# Mutating a minibinder against an archaeal nucleotidyltransferase domain

The target was a nucleotidyltransferase domain-containing protein from Candidatus Bathyarchaeota archaeon.

Target sequence: MIEDKLSDAISKLAGKVGLRVNSIVLFGSRGKAEELPWSDVDLLIISEGFSNMKRWDRVRLVLENWDYEKPVEPVCLAPNEVSETNPFIWEVCREGVAVMDDGTFNALRTKCLKYLDENGFQRIKYGYVKRR

Starting binder: MKTEFYFPFPISIEKVVEVLKEFGIDVSVEDVSDKDYKNIKEVLKKNLSPELQKKVETLKALEFNGIIIVIE

Every structure and effect on binding described here came from computation, not experiment.

## The first strand, first helix and nearby loops

Step 1, Y6E/I11V/K15L/L62I, was predicted to perform far worse than the starting baseline. The variant could not be placed reliably. Binder Y6 had rested against target P87, W90, F121 and Y128, a largely nonpolar patch that probably suited glutamate poorly, though no mutation was tested alone.

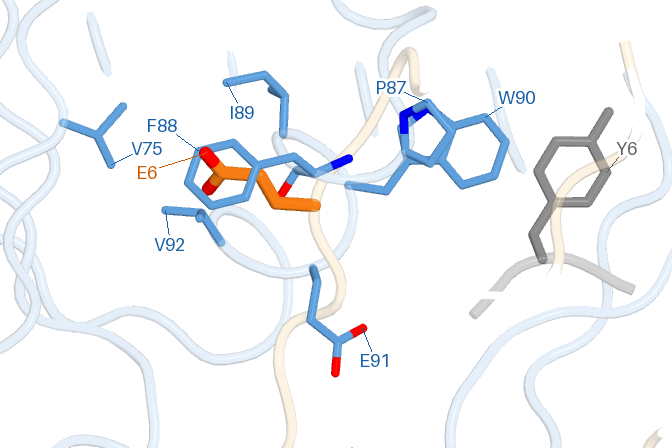
Y6E overlaid on the earlier pose near target P87 and W90, with the old side chain gray, the new orange and target residues blue. Dashes in these pictures mark polar contacts in a single prediction; the text counts only contacts that most of the models share.

With F23V/L62Y/E63T in step 2, modelled binding suffered. Shrinking binder F23 to valine gave up target I124 and V129, while binder position 62 exchanged target P87 for L77. The lost helix packing may have outweighed the new contact.

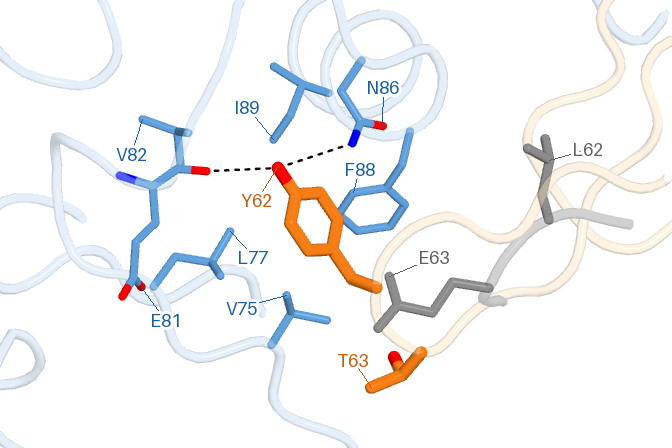
L62Y/E63T near target V75, L77 and N86, with the old binder overlaid on the new pose.

Given K15E/V17A/V19A/F23N in step 3, the binder was expected to bind about as strongly, and the baseline stayed. Binder E15 formed a salt bridge with target R30, and binder N23 hydrogen-bonded to target R131. These polar gains possibly offset the hydrophobic packing lost with V19A and F23N.

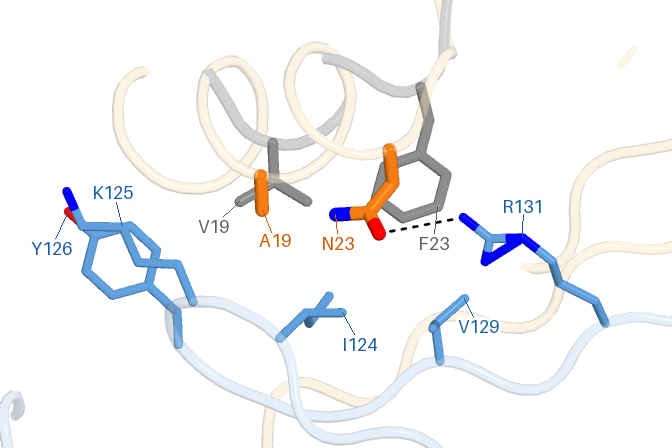
F23N/V19A beside target I124, Y126, V129 and R131.

Step 4's T3Q/F7Q/K15R/V19D variant fared far worse than the baseline in prediction. No dependable arrangement emerged. Binder F7, K15 and V19 had all touched target Y126, so surrounding that ring with more polar groups may have been costly.

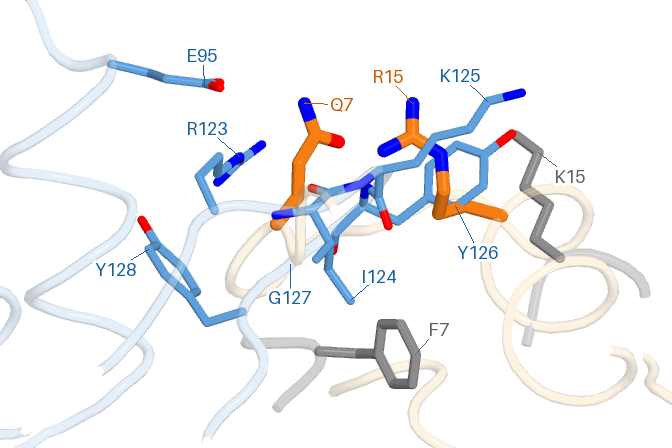
F7Q/K15R on the earlier pose near target K125 and Y126.

With F9W/E14K/K15E in step 5, computed binding improved, and this became the baseline. Binder W9 kept target F27 and F88 but let go of K32 and E91. Binder E15 still lay against target Y126, and binder K14 made no lasting contact. The larger ring plausibly suited its aromatic neighbours, though its contribution was not isolated.

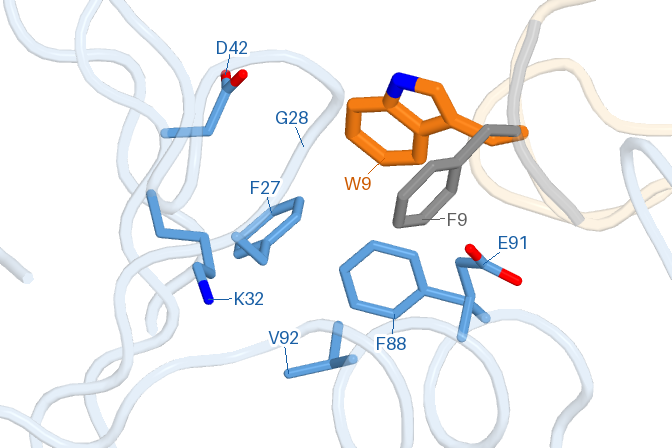
F9W among target F27, K32, F88 and E91.

## The paired strand and its surroundings

Carrying Y6I/I11D/E15K in step 6, the binder was predicted to hold about as strongly, leaving the baseline unchanged. Binder I6 preserved the packing against target P87, W90 and F121 and the backbone bond to Y128, suggesting that a ring was dispensable there. I11D removed a contact with target Y126.

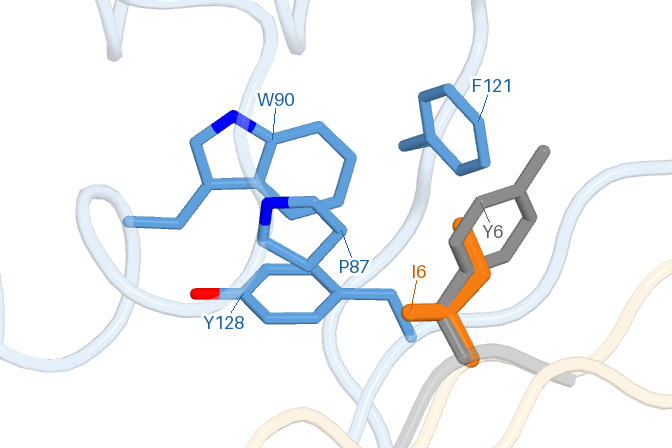
Y6I against target P87, W90, F121 and Y128.

Step 7, M1W/Y6G/P8Y/F23H, was computed to perform far below the baseline. Its placement was uncertain. Glycine left no side chain to cover target W90, and tyrosine may have been too bulky where binder P8 had fitted among target P87, E91 and Y128.

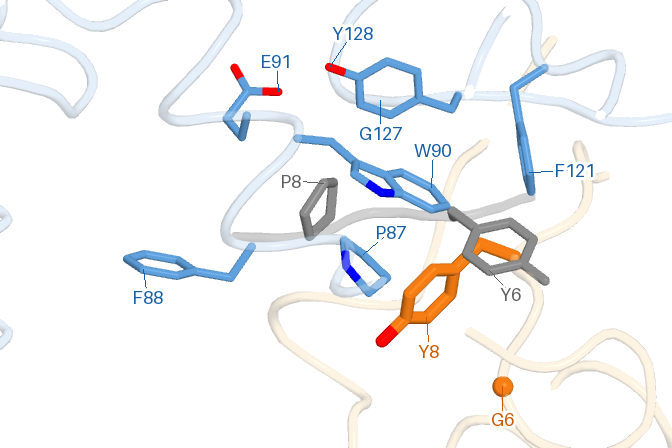
P8Y/Y6G on the earlier pose near target P87, W90 and Y128.

With E4W/P8E/L62F in step 8, predicted binding suffered badly. No trustworthy complex resulted. Tryptophan could not reproduce binder E4's salt bridge to target R132, and P8E would have put an acid beside target E91, possibly causing repulsion.

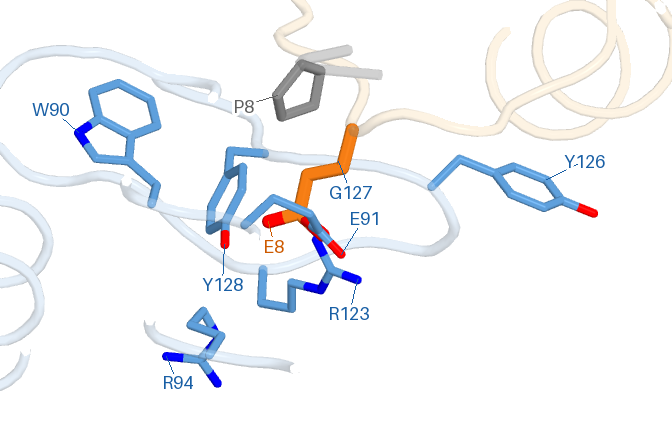
P8E on the earlier pose near target E91 and Y128.

After E4D/F23H/L62S in step 9, the binder was expected to bind far less strongly. Its position was unresolved. The shorter acid may have missed target R132, while the other mutations made contacts with target I124, V129 and P87 less hydrophobic.

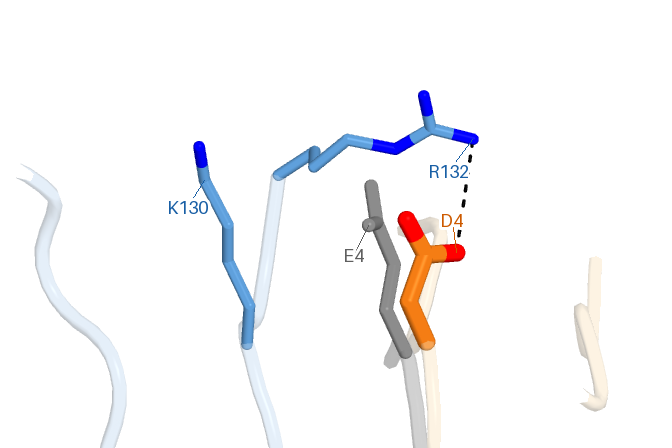
E4D beside target K130 and R132.

Step 10's K2R/Y6D/P8Y variant did far worse than the baseline in the model. It lacked a credible pose. Like step 1, it offered an acid to the patch around target W90, and like step 7, it enlarged binder P8; either could have been responsible.

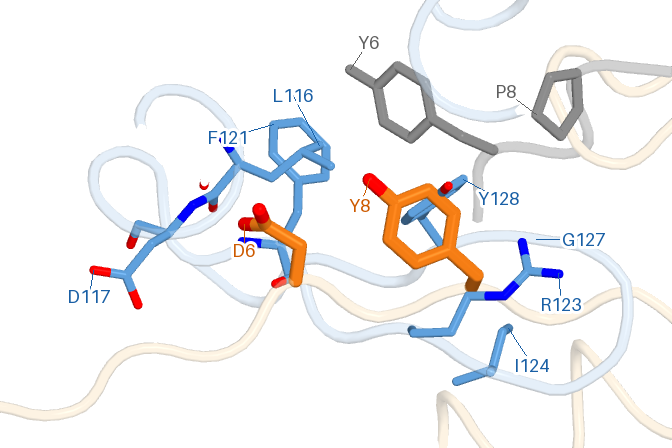
P8Y/Y6D on the earlier pose, with target F121, G127 and Y128.

With K2I/F7Y/I11N in step 11, modelled binding fell sharply. The variant found no reliable fit. Removing a positive charge near target R132 might have seemed helpful, but binder positions 7 and 11, both against target Y126, also became more polar. The cause remained unclear.

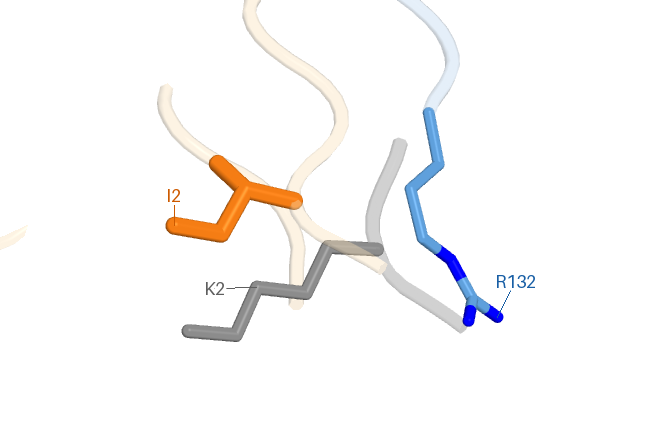
K2I beside target R132.

## The loop around binder F64 and the neighbouring strands

Given E18R/E63Q/F64S in step 12, the binder was predicted to bind much more weakly. Reversing binder E18's charge removed its salt bridge to target K125 and its hydrogen bond to Y126. Binder S64 still touched target F88 but no longer reached V75. Both losses probably contributed.

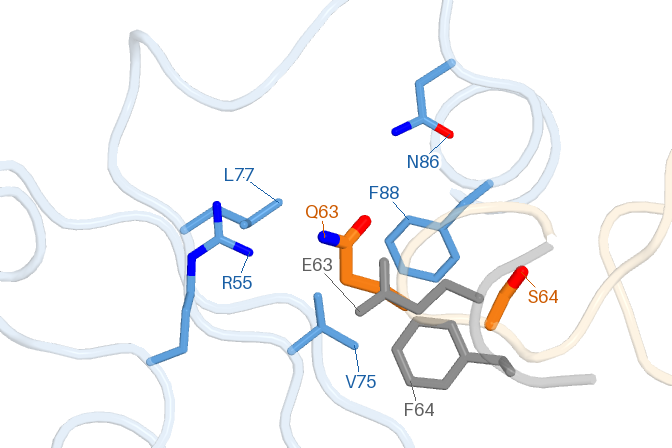
E63Q/F64S near target V75, N86 and F88, with the old binder overlaid on the new pose.

Step 13, Y6R/F23Q/L48F/N65V, outperformed the baseline in prediction and replaced it. Binder R6 kept tyrosine's packing and backbone bond while adding hydrogen bonds to target Y115 and the T85 backbone. Binder V65, at a previously unengaged position, met target N86 and P87 and paired its backbone with F88. Binder Q23 traded packing for a hydrogen bond to target R131, and binder F48 stayed off the interface. The added bonds apparently outweighed lost contacts, including binder W9's with target F27.

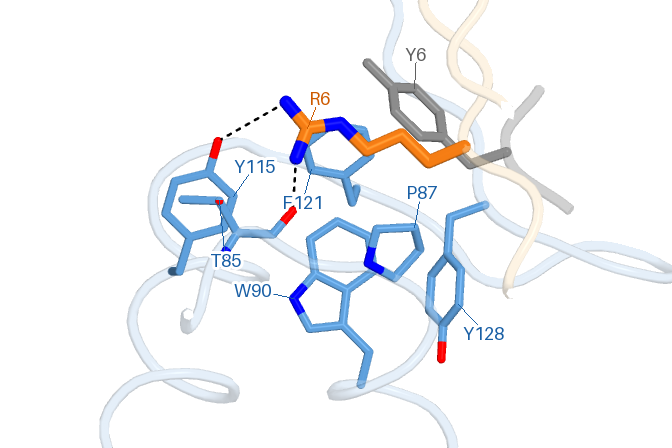
Y6R among target T85, P87, W90, Y115 and F121.

With R6K/E18G/V65I in step 14, computed binding suffered severely. The complex was poorly defined. Lysine probably could not duplicate arginine's hydrogen bonds, and glycine removed the acid facing target K125 while perhaps loosening the binder's helix.

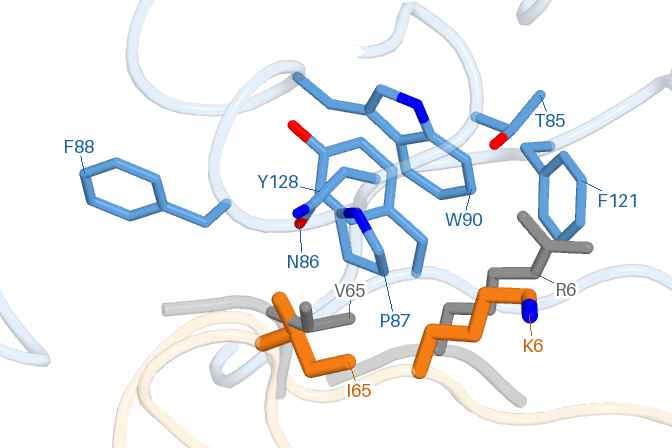
R6K/V65I near target T85, P87, F88 and W90.

Carrying K2Y/F5Y/P8R in step 15, the binder was expected to attach far less strongly. No convincing placement appeared. F5Y added a hydroxyl by nonpolar target I124 and V129, and arginine may have overfilled the space held by binder P8.

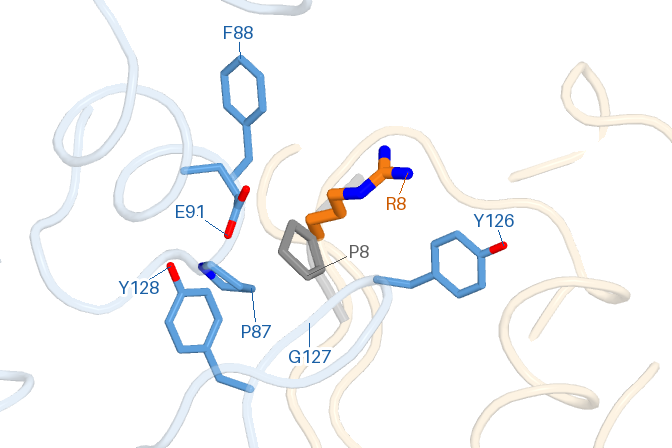
P8R near target P87, E91, G127 and Y128.

Step 16's R6Y/E15N/E63N variant was predicted to do far worse than the baseline. The restored tyrosine still covered target P87, W90 and F121, but the bonds to T85 and Y115 vanished, and binder P8 slipped off target G127 and Y128. Binder N15 retained target Y126, and binder N63 only grazed target R55, making arginine's removal the likeliest cause.

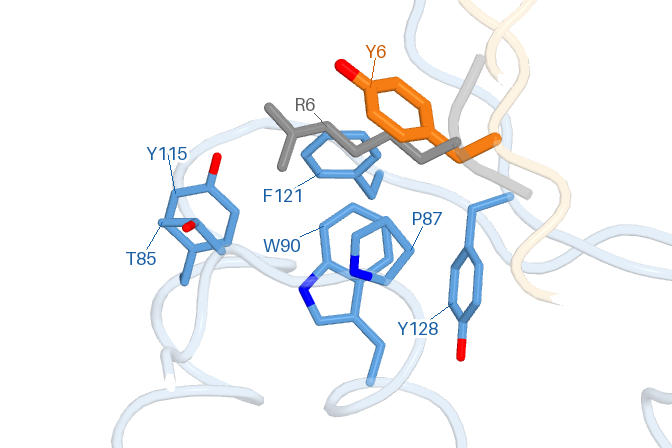
R6Y among target T85, W90, Y115 and F121.

## The binder's N-terminal end

With K2R/S33P/Y37I in step 17, modelled binding improved, and all three mutations entered the baseline. Binder R2 met target R132 just as lysine had, and binder P33 and I37 had no persistent target partners. Binder F5 and F64 lost target I124 and R55, respectively. The contacts did not explain the gain.

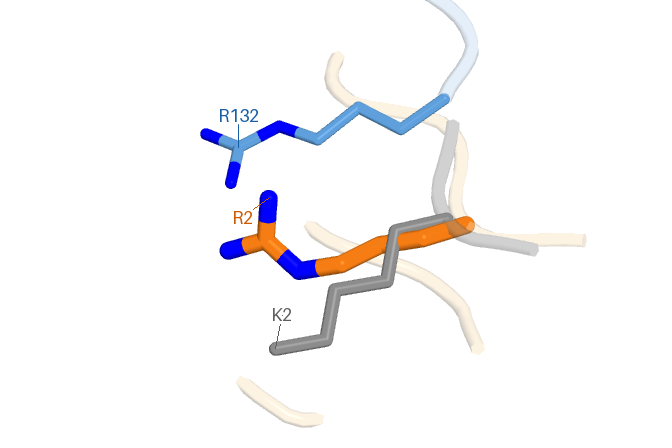
K2R beside target R132.

After E4I/F5M/I11V in step 18, the binder was predicted to bind far less strongly. Its location on the target was doubtful. Binder E4 had touched target F121 and paired with the K130 backbone, while binder F5 covered target V129, so changing both may have unsettled the strand pairing.

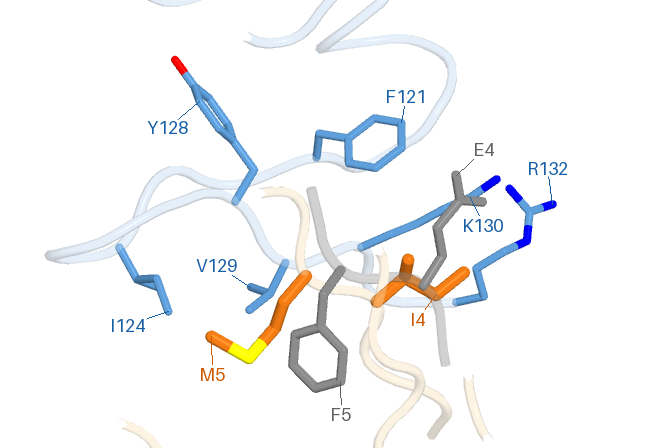
E4I/F5M near target F121, V129 and K130.

## The whole interface

The best design came from step 17 and was predicted to bind far better than the start. It carried K2R/Y6R/F9W/E14K/K15E/F23Q/S33P/Y37I/L48F/N65V.

Final binder: MRTEFRFPWPISIKEVVEVLKEQGIDVSVEDVPDKDIKNIKEVLKKNFSPELQKKVETLKALEFVGIIIVIE

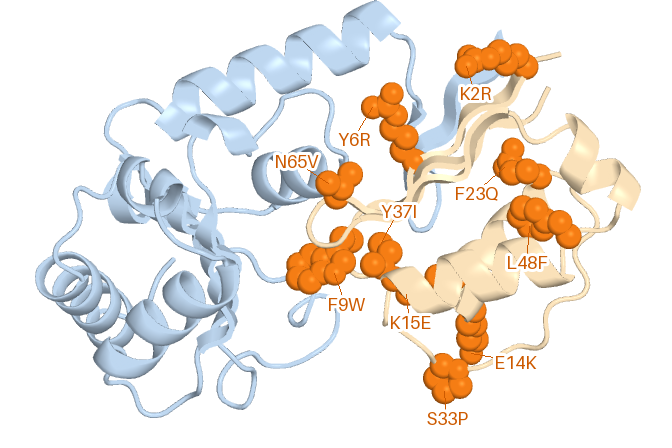
The final complex, with the target pale blue, the binder pale orange and side chains changed from the start as orange spheres.

The predictions favored a binder strand whose positions 2, 4 and 6 paired with the backbone of target R132, K130 and Y128. Binder position 6 did best as arginine, covering target P87, W90 and F121 while bonding to T85 and Y115. Nearby, the favored binder residues were phenylalanine at 5, compact proline at 8 and tryptophan at 9.

Around target V75 and N86 to F88, the predictions favored an aromatic binder residue at 64 and valine at 65. On the binder's helix, they favored an acid at 18 for target K125, valine at 19 for target Y126, and an amide at 23 for target R131.

Changes to avoid in the binder included acids or glycine at 6, replacing P8, removing the acid at 18 and shrinking F64. Because mutations always came in groups, each of these preferences remained an inference.